# Substitutions in a minibinder against a Flavobacteriales TonB domain protein

The target is a TonB C-terminal domain-containing protein from Flavobacteriales.

Target sequence: MKHLLIIFSILFSAAFSAQETPEKPAEPTSVGQLQEYGTLVKKMNLKDAVLSADVKPEYPGGFGAFGRKFAENMETVKLKNNEQLDTKLYFIVEKDGYIRNATATGTNKKHVEAAEAGIKRVFERWKPAQKNGKPVRYLYIVPLFSKKY

Starting 72-residue minibinder: SNHRPLTPKEEKEVDKLAFLINFGVNFYESPNGMMSREELITFAKEMLENAKQFPGQEKLIKFIQDVLKAVQ

This is the structural model for those sequences.
């Protein structure tokens, strides 16, 4: 006589496809893994700076306000025919919320100089990034490419 | 048909708007970028309204509208 206990485990038809769209090669997860690290360490203090945090830095009025401030500070640069900008801006929001370490790289020297001058005139105090409940130095990497329209 | 030329001051303001919308797109696309999707939408809507205040900016307006369409 029957004692068929069918404990039905819920079958998840979990087609957890690890279907991955082909992704770009992995982005660096630490400052020391940056391809340009050897160049940057000569130009700025990178000690203990991070590329990710639990809480990102916050500019007063948001990133739009930062963008407007930076744009106001930045000199317009005329481009040669067919020139494409490769300028990258690097700046650290310090543990106290100020920017004290910044540089730019790129092949157009006037654009690099304009970017460096523009960021150095951002004097407003940010809320710093946090990791494990503590303020950390946060490195921003900002491509400054112009799109045509 | 033609529109009036911009004054030099207006040209600088339009150049700033073009820089700002490109800056916002670059921030959004960066892996450790500064803008979320919602922040880019808010920013682009601001740039769109500002661009509409200048004559002859149909290309800039279209670009900003295309950015909004791509992220909304």
């Amino acid at each position: 006589m029957k004692h068929l206990l069918i404990i039905f485990s819920i079958l998840f038809s979990a087609a957890f496809s690890a279907q991955e769209t082909p992704e770009k090669p992995a982005e660096p997860t630490s400052v020391g893994q940056l391809q340009e690290y050897g160049t940057l360490v000569k130009k700025m203090n990178l000690k203990d700076a991070v590329l990710s945090a639990d809480v990102k830095p916050e500019y007063p009025g948001g990133f739009g306000a930062f963008g407007r401030k930076f744009a106001e500070n930045m000199e317009t640069v005329k481009l040669k025919n067919n020139e494409q900008l490769d300028t990258k801006l690097y700046f650290i929001v310090e543990k106290d919320g100020y920017i004290r370490n910044a540089t730019a790289t790129g092949t157009n020297k006037k654009h690099v100089e304009a970017a460096e001058a523009g960021i150095k005139r951002v004097f407003e105090r940010w809320k710093p990034a946090q990791k494990n409940g503590k303020p950390v130095r946060y490195l921003y990497i900002v491509p400054l490419f112009s799109k045509k329209y | 048909s033609n529109h009036r030329p911009l004054t030099p001051k207006e040209e600088k303001e339009v150049d700033k708007l073009a820089f700002l919308i490109n800056f916002g797109v670059n921030f959004y696309e960066s892996p450790n970028g500064m803008m979320s999707r919602e922040e880019l939408i808010t920013f682009a809507k601001e740039m769109l309204e500002n661009a509409k205040q200048f004559p002859g900016q149909e290309k800039l307006i279209k670009f900003i509208q295309d950015v909004l369409k791509a992220v909304q």

The target site combines a largely nonpolar helical face (Phe63 to Ala71, including the charged Arg68) with a strand and loop (Tyr138 to Tyr149) that offer backbone hydrogen bonds. The binder's first helix and following loop span both surfaces, while its second helix meets target Arg68 and its third meets target Tyr149. All structures and binding outcomes here are computed rather than measured.

## F23L

After F23L, the binder shows a predicted gain in affinity over the starting design. In the first helix, Phe23 contacts target Phe66, Gly67, Phe70 and Leu144, whereas leucine keeps only Gly67 and Phe70. Binder Asn32 gains a hydrogen bond to the target Ile141 backbone, so reduced bulk may let the loop settle differently. F23L is carried forward.

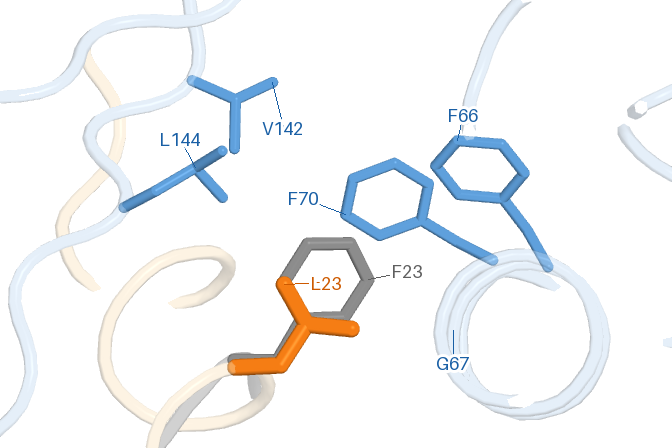
F23L near target Phe66, Gly67 and Phe70, with the old side chain gray, the new one orange and target residues blue. Each close-up shows one of several predicted models, with close polar atoms joined by dashes; some don't hold up in repeat predictions, and the text doesn't count them.

## E29D

If E29D is introduced, predicted binding is essentially unchanged. Glu29, in the first helix, only grazes target Met1, and the shorter aspartate has no stable partner, suggesting little is at stake. Glu29 stays.

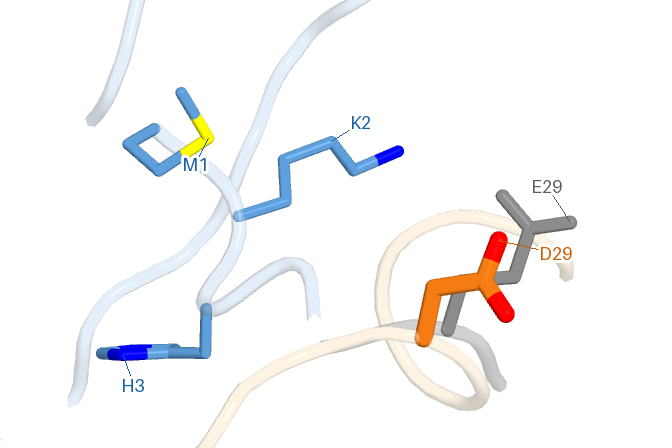
E29D near target Met1, Lys2 and His3.

## F19W

F19W is classed as affinity-reducing in the predictions. Phe19, in the first helix, lies against target Phe70, Ala71 and Met74, but tryptophan retains only Met74. The larger ring probably fits this nonpolar patch poorly, and Phe19 is kept.

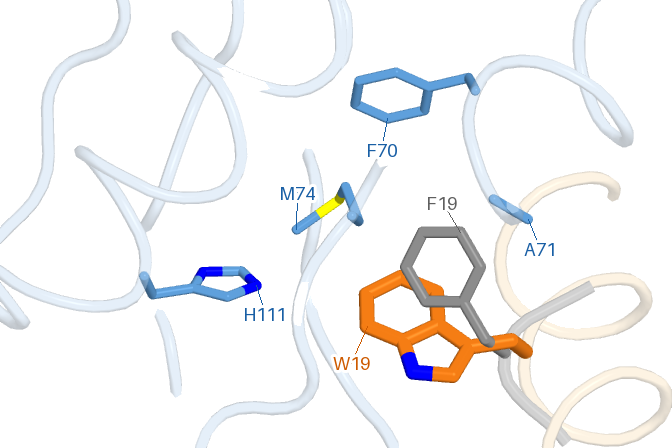
F19W near target Phe70, Ala71 and Met74.

## N22W+E46D+L60R

After N22W+E46D+L60R, predicted affinity falls below that of the best design so far. Binder position 22 trades target Ser146 for Lys147 and Tyr149, while Asp46 still pairs with target Arg68 and Arg60 still meets Tyr149. The pose shifts, and binder Asn32 loses its hydrogen bonds. No substitution can be blamed individually, and none is kept.

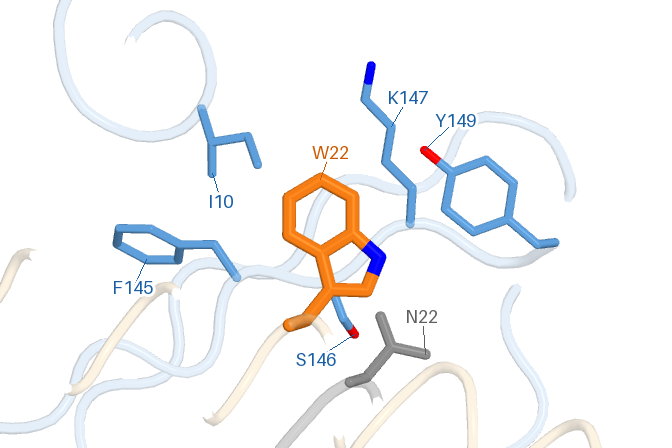
N22W near target Ser146, Lys147 and Tyr149.

## N32Q

If N32Q is introduced, a large improvement in binding is predicted. Asn32, in the binder's loop, contacts target Tyr140 and hydrogen-bonds to Lys56 and the Ile141 backbone. Glutamine preserves these interactions and adds bonds to the backbones of target Leu51 and Leu139. Its extra methylene plausibly brings the amide within reach of more partners. Binder Lys16 also gains contact with target Ala71, and N32Q is carried forward.

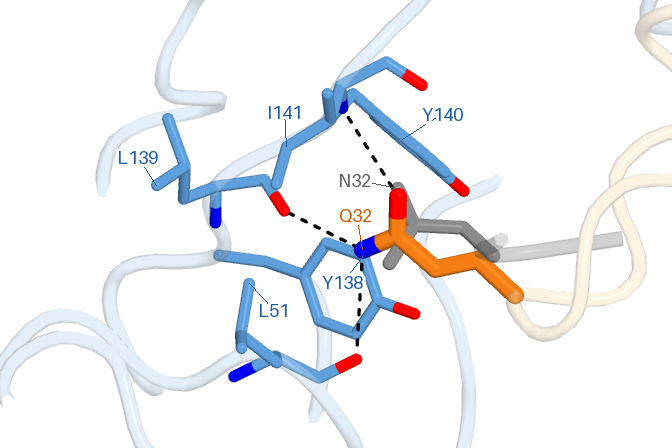
N32Q near target Leu51, Leu139, Tyr140 and Ile141.

## K16W+L20Y+F43W

The variant K16W+L20Y+F43W is predicted to be strongly affinity-reducing. Trp16 adds target Thr76 to the Ala71 contact, Tyr20 keeps target Ala71 but loses Arg68, and Trp43 retains target Gly64 and Arg68. Binder Met35 parts from target Phe63. Together, the larger rings may be too bulky for the helical face, and they are discarded.

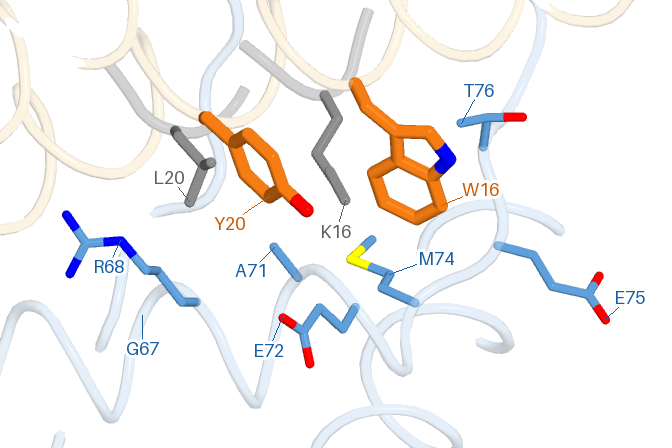
L20Y and K16W near target Arg68, Ala71 and Thr76.

## E29V+E46Q+L60F

After E29V+E46Q+L60F, the binder is expected to lose affinity. Val29 lacks the contacts that Glu29 makes with target Leu5 in the best design so far, and Gln46 replaces the salt bridge to target Arg68 with a hydrogen bond. Phe60 stays against target Tyr149 as the pose shifts. The lost charge pair may contribute, although its effect is not isolated. The set is dropped.

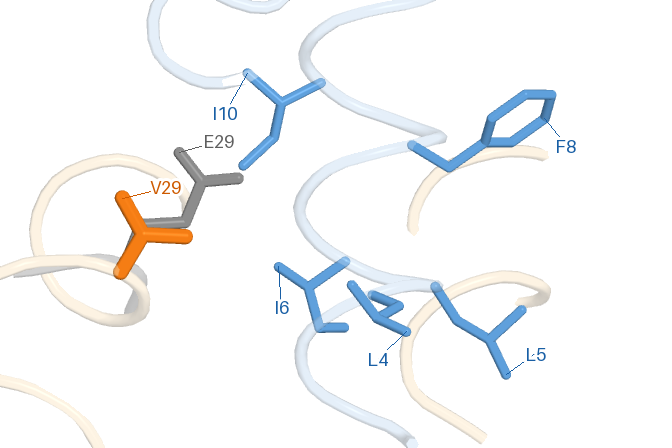
E29V near target Leu4, Leu5 and Ile6.

## L20Y+F63D+K69M

If L20Y+F63D+K69M is introduced, predicted binding is severely impaired. Tyr20 keeps target Arg68 and Ala71, and binder position 69 remains without a partner. Asp63 puts a charge where a ring met target Tyr149, possibly at a cost in desolvation. The pose shifts, binder Leu60 leaves Tyr149, and the variant is set aside.

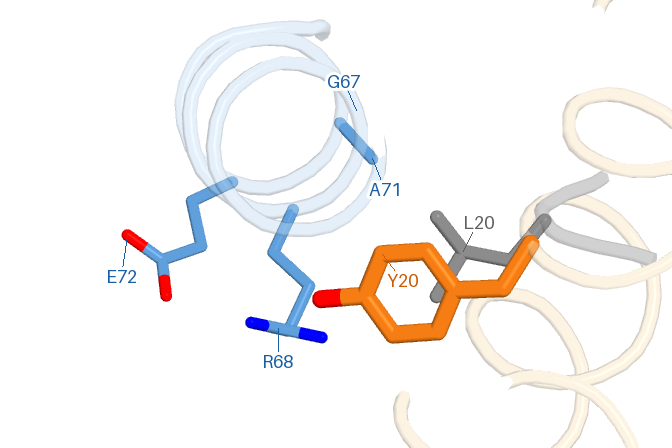
L20Y near target Gly67, Arg68 and Ala71.

## K16E+F63N+V71I

K16E+F63N+V71I is computed to be roughly affinity-neutral. Glu16 has only a tenuous hold on target Ala71, and binder positions 60 and 63 release target Tyr149. That tyrosine instead meets binder Val25, Val67, Ala70 and, marginally, Ile71, which may compensate. The substitutions are not adopted.

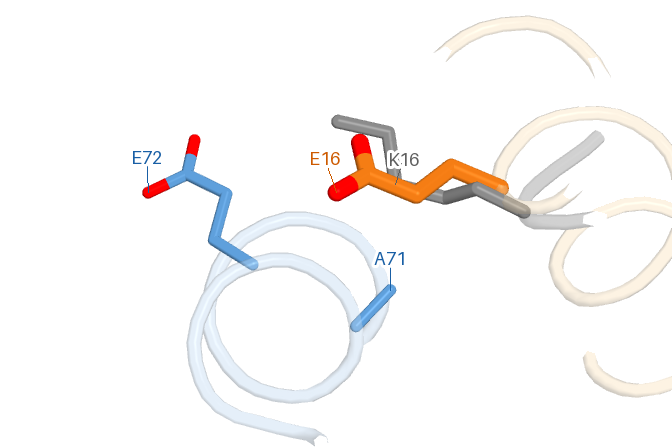
K16E near target Ala71 and Glu72.

## K12Y+A18Q+M34R

After K12Y+A18Q+M34R, modelled affinity drops sharply. Tyr12 remains peripheral, Gln18 loses alanine's contact with target Tyr149, and the pose shifts. In the loop, Arg34 gives up target Val142 but bonds to the Ile141 backbone. A charge beside target Phe63 and Tyr140 may cost more than this bond returns, though the accompanying substitutions obscure the cause. None is retained.

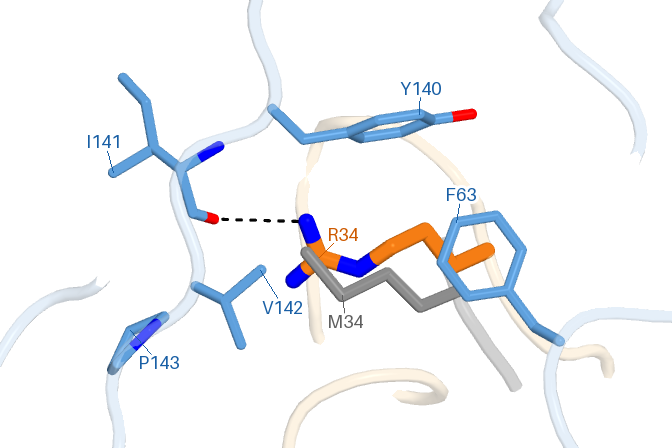
M34R near target Phe63, Tyr140, Ile141 and Val142.

## L23F+F27S+N50E

If L23F+F27S+N50E is introduced, predicted binding improves. The small Ser27 keeps only target Phe63, while the restored Phe23, a helical turn away, extends from target Gly67 to Phe63, Phe66 and Val142, the patch that binder Phe27 previously covered. One ring may therefore suffice here. In the second helix, Glu50 forms a salt bridge with target Arg68, where asparagine had no lasting contact. The credit cannot be divided, and all three are carried forward.

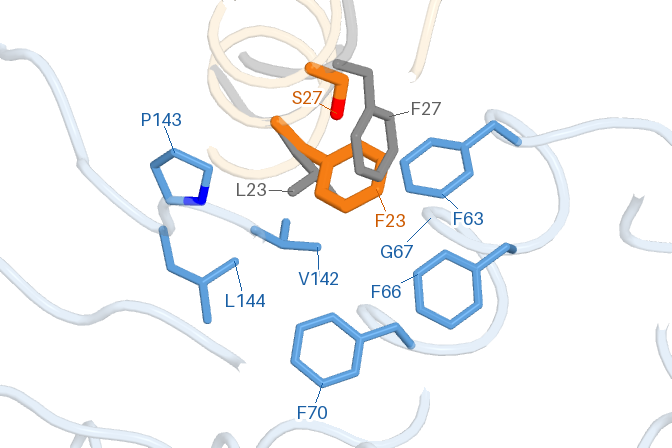
L23F and F27S near target Phe63, Phe66, Gly67 and Val142.

## D15H+K16W+Q32L

The predictions class D15H+K16W+Q32L as strongly affinity-reducing. The variant cannot be placed reliably, so its contacts are unknown. Beforehand, Asp15 skims target Thr76, Lys16 meets target Ala71 and Gln32 bonds to the target backbone. Leucine cannot form side-chain hydrogen bonds, a plausible but unisolated cause. The set is rejected.

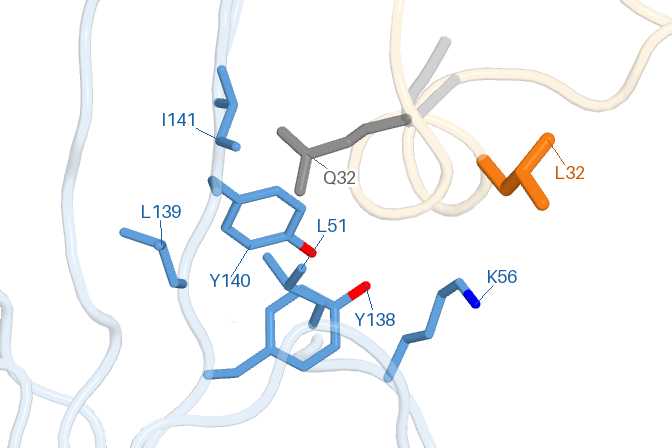
Q32L with target Leu51, Lys56, Leu139 and Ile141.

## D15S+F43P+A70T

After D15S+F43P+A70T, a loss in affinity is predicted. Binder positions 15 and 70 still make little or no contact, but Pro43 loses phenylalanine's contact with target Gly64. The salt bridge from binder Glu46 to target Arg68 also disappears, consistent with proline distorting the second helix. The best design so far stands.

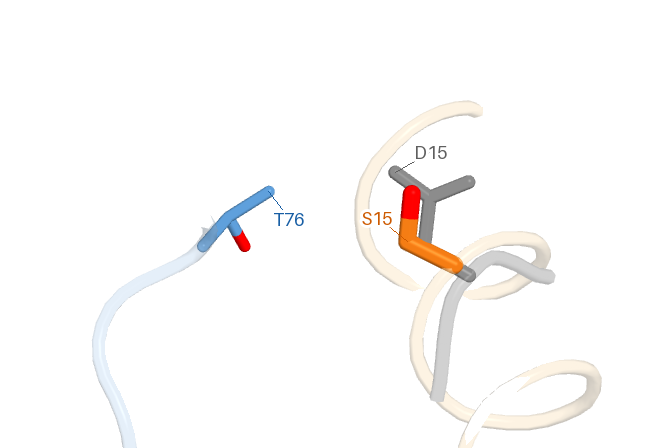
D15S near target Thr76.

## S27E+Q32A+F63E

If S27E+Q32A+F63E is introduced, binding is expected to suffer greatly. No dependable pose emerges to explain why. Alanine removes the binder's Gln32 amide, while the glutamates add charge at positions that faced target Phe63 and Tyr149. Any of these could matter, and none is kept.

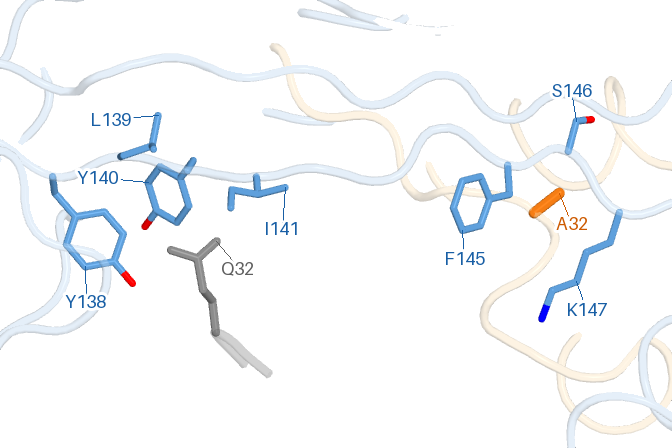
Q32A, with the variant overlaid on the earlier design's pose, near target Leu139, Tyr140 and Ile141.

## L20H

L20H is modelled as strongly affinity-reducing. Leu20, in the first helix, rests on target Gly67, Arg68 and Ala71. Histidine loses Gly67, and binder Lys16 loses Ala71. A flat, polar ring probably matches this shallow surface less well than leucine, which is retained.

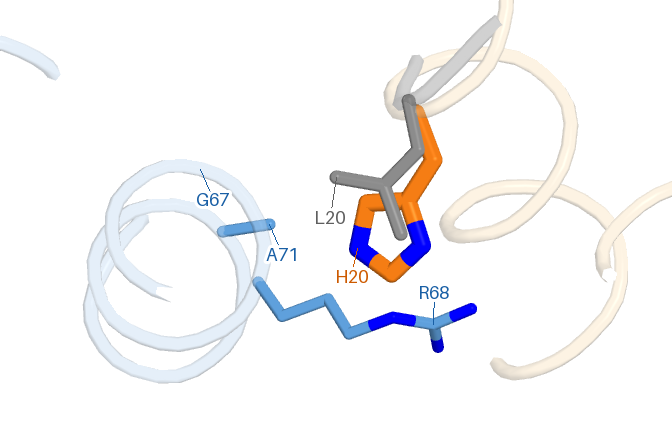
L20H near target Gly67, Arg68 and Ala71.

## M34I

After M34I, predicted affinity is on a par with the best design so far. Both side chains reach from the loop to target Phe63, Tyr140 and Val142, suggesting that nonpolar character matters more here than exact shape. Met34 stays.

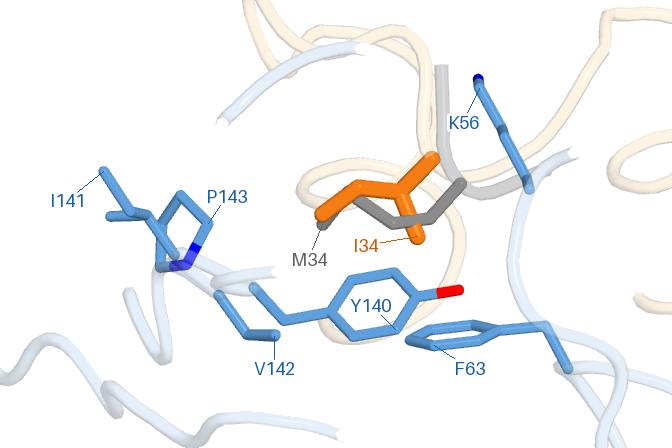
M34I near target Phe63, Tyr140 and Val142.

## D66R

If D66R is introduced, the prediction is a large impairment of binding. Asp66, in the third helix, only brushes target Leu4, and arginine finds no stable partner. The binder adopts a different pose, which these sparse contacts do not explain. Asp66 is kept.

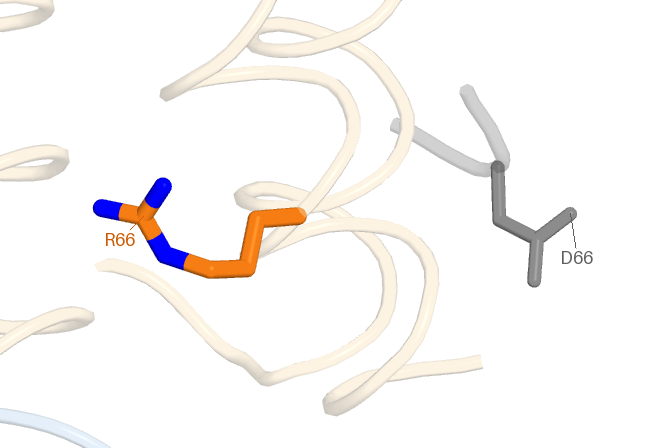
D66R, with the earlier binder overlaid on the variant's pose and no target residue close enough to draw.

## E29Q

E29Q falls in the affinity-neutral class of predictions. Glu29 now lies at the fringe of target Lys147, and glutamine makes no persistent contact, again suggesting a peripheral position. The substitution is not adopted.

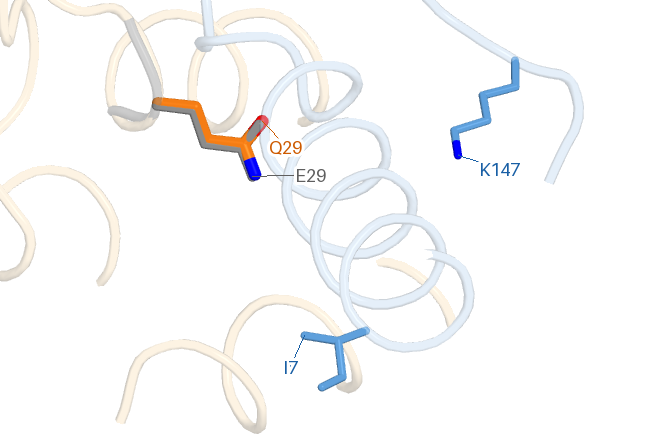
E29Q near target Ile7 and Lys147.

## The final design and the target's preferences

The best design overall carries F27S+N32Q+N50E, with Phe23 restored, and is predicted to bind far better than the start.

Final sequence: SNHRPLTPKEEKEVDKLAFLINFGVNSYESPQGMMSREELITFAKEMLEEAKQFPGQEKLIKFIQDVLKAVQ

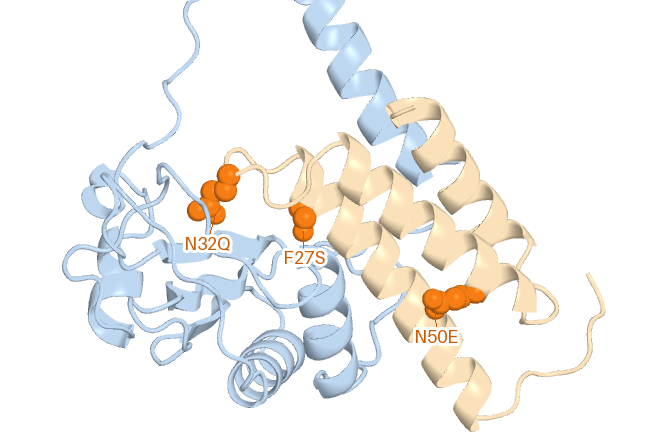
The final complex, with the target pale blue, the binder pale orange and side chains that differ from the start as orange spheres.

Along the target's strand and loops, the predictions favor amides that reach its backbone. Binder Gln32, bonded to target Leu51, Leu139 and Ile141, has the clearest support, while binder Asn22 and Asn26 continue the pattern. Against the helical face, they favor moderate nonpolar bulk: Phe19, Leu20, Phe23 paired with a small residue at 27, Phe43, and methionine or isoleucine at 34. Binder Glu46 and Glu50 complement target Arg68, and binder Ala18, Leu60 and Phe63 meet target Tyr149, although these positions are varied only in combination.

The predictions disfavor tryptophan at binder position 19, histidine at 20 and arginine at 66. With less certainty, the combined variants argue against tyrosine at 20, losing the amide at 32, arginine at 34 and proline in the second helix.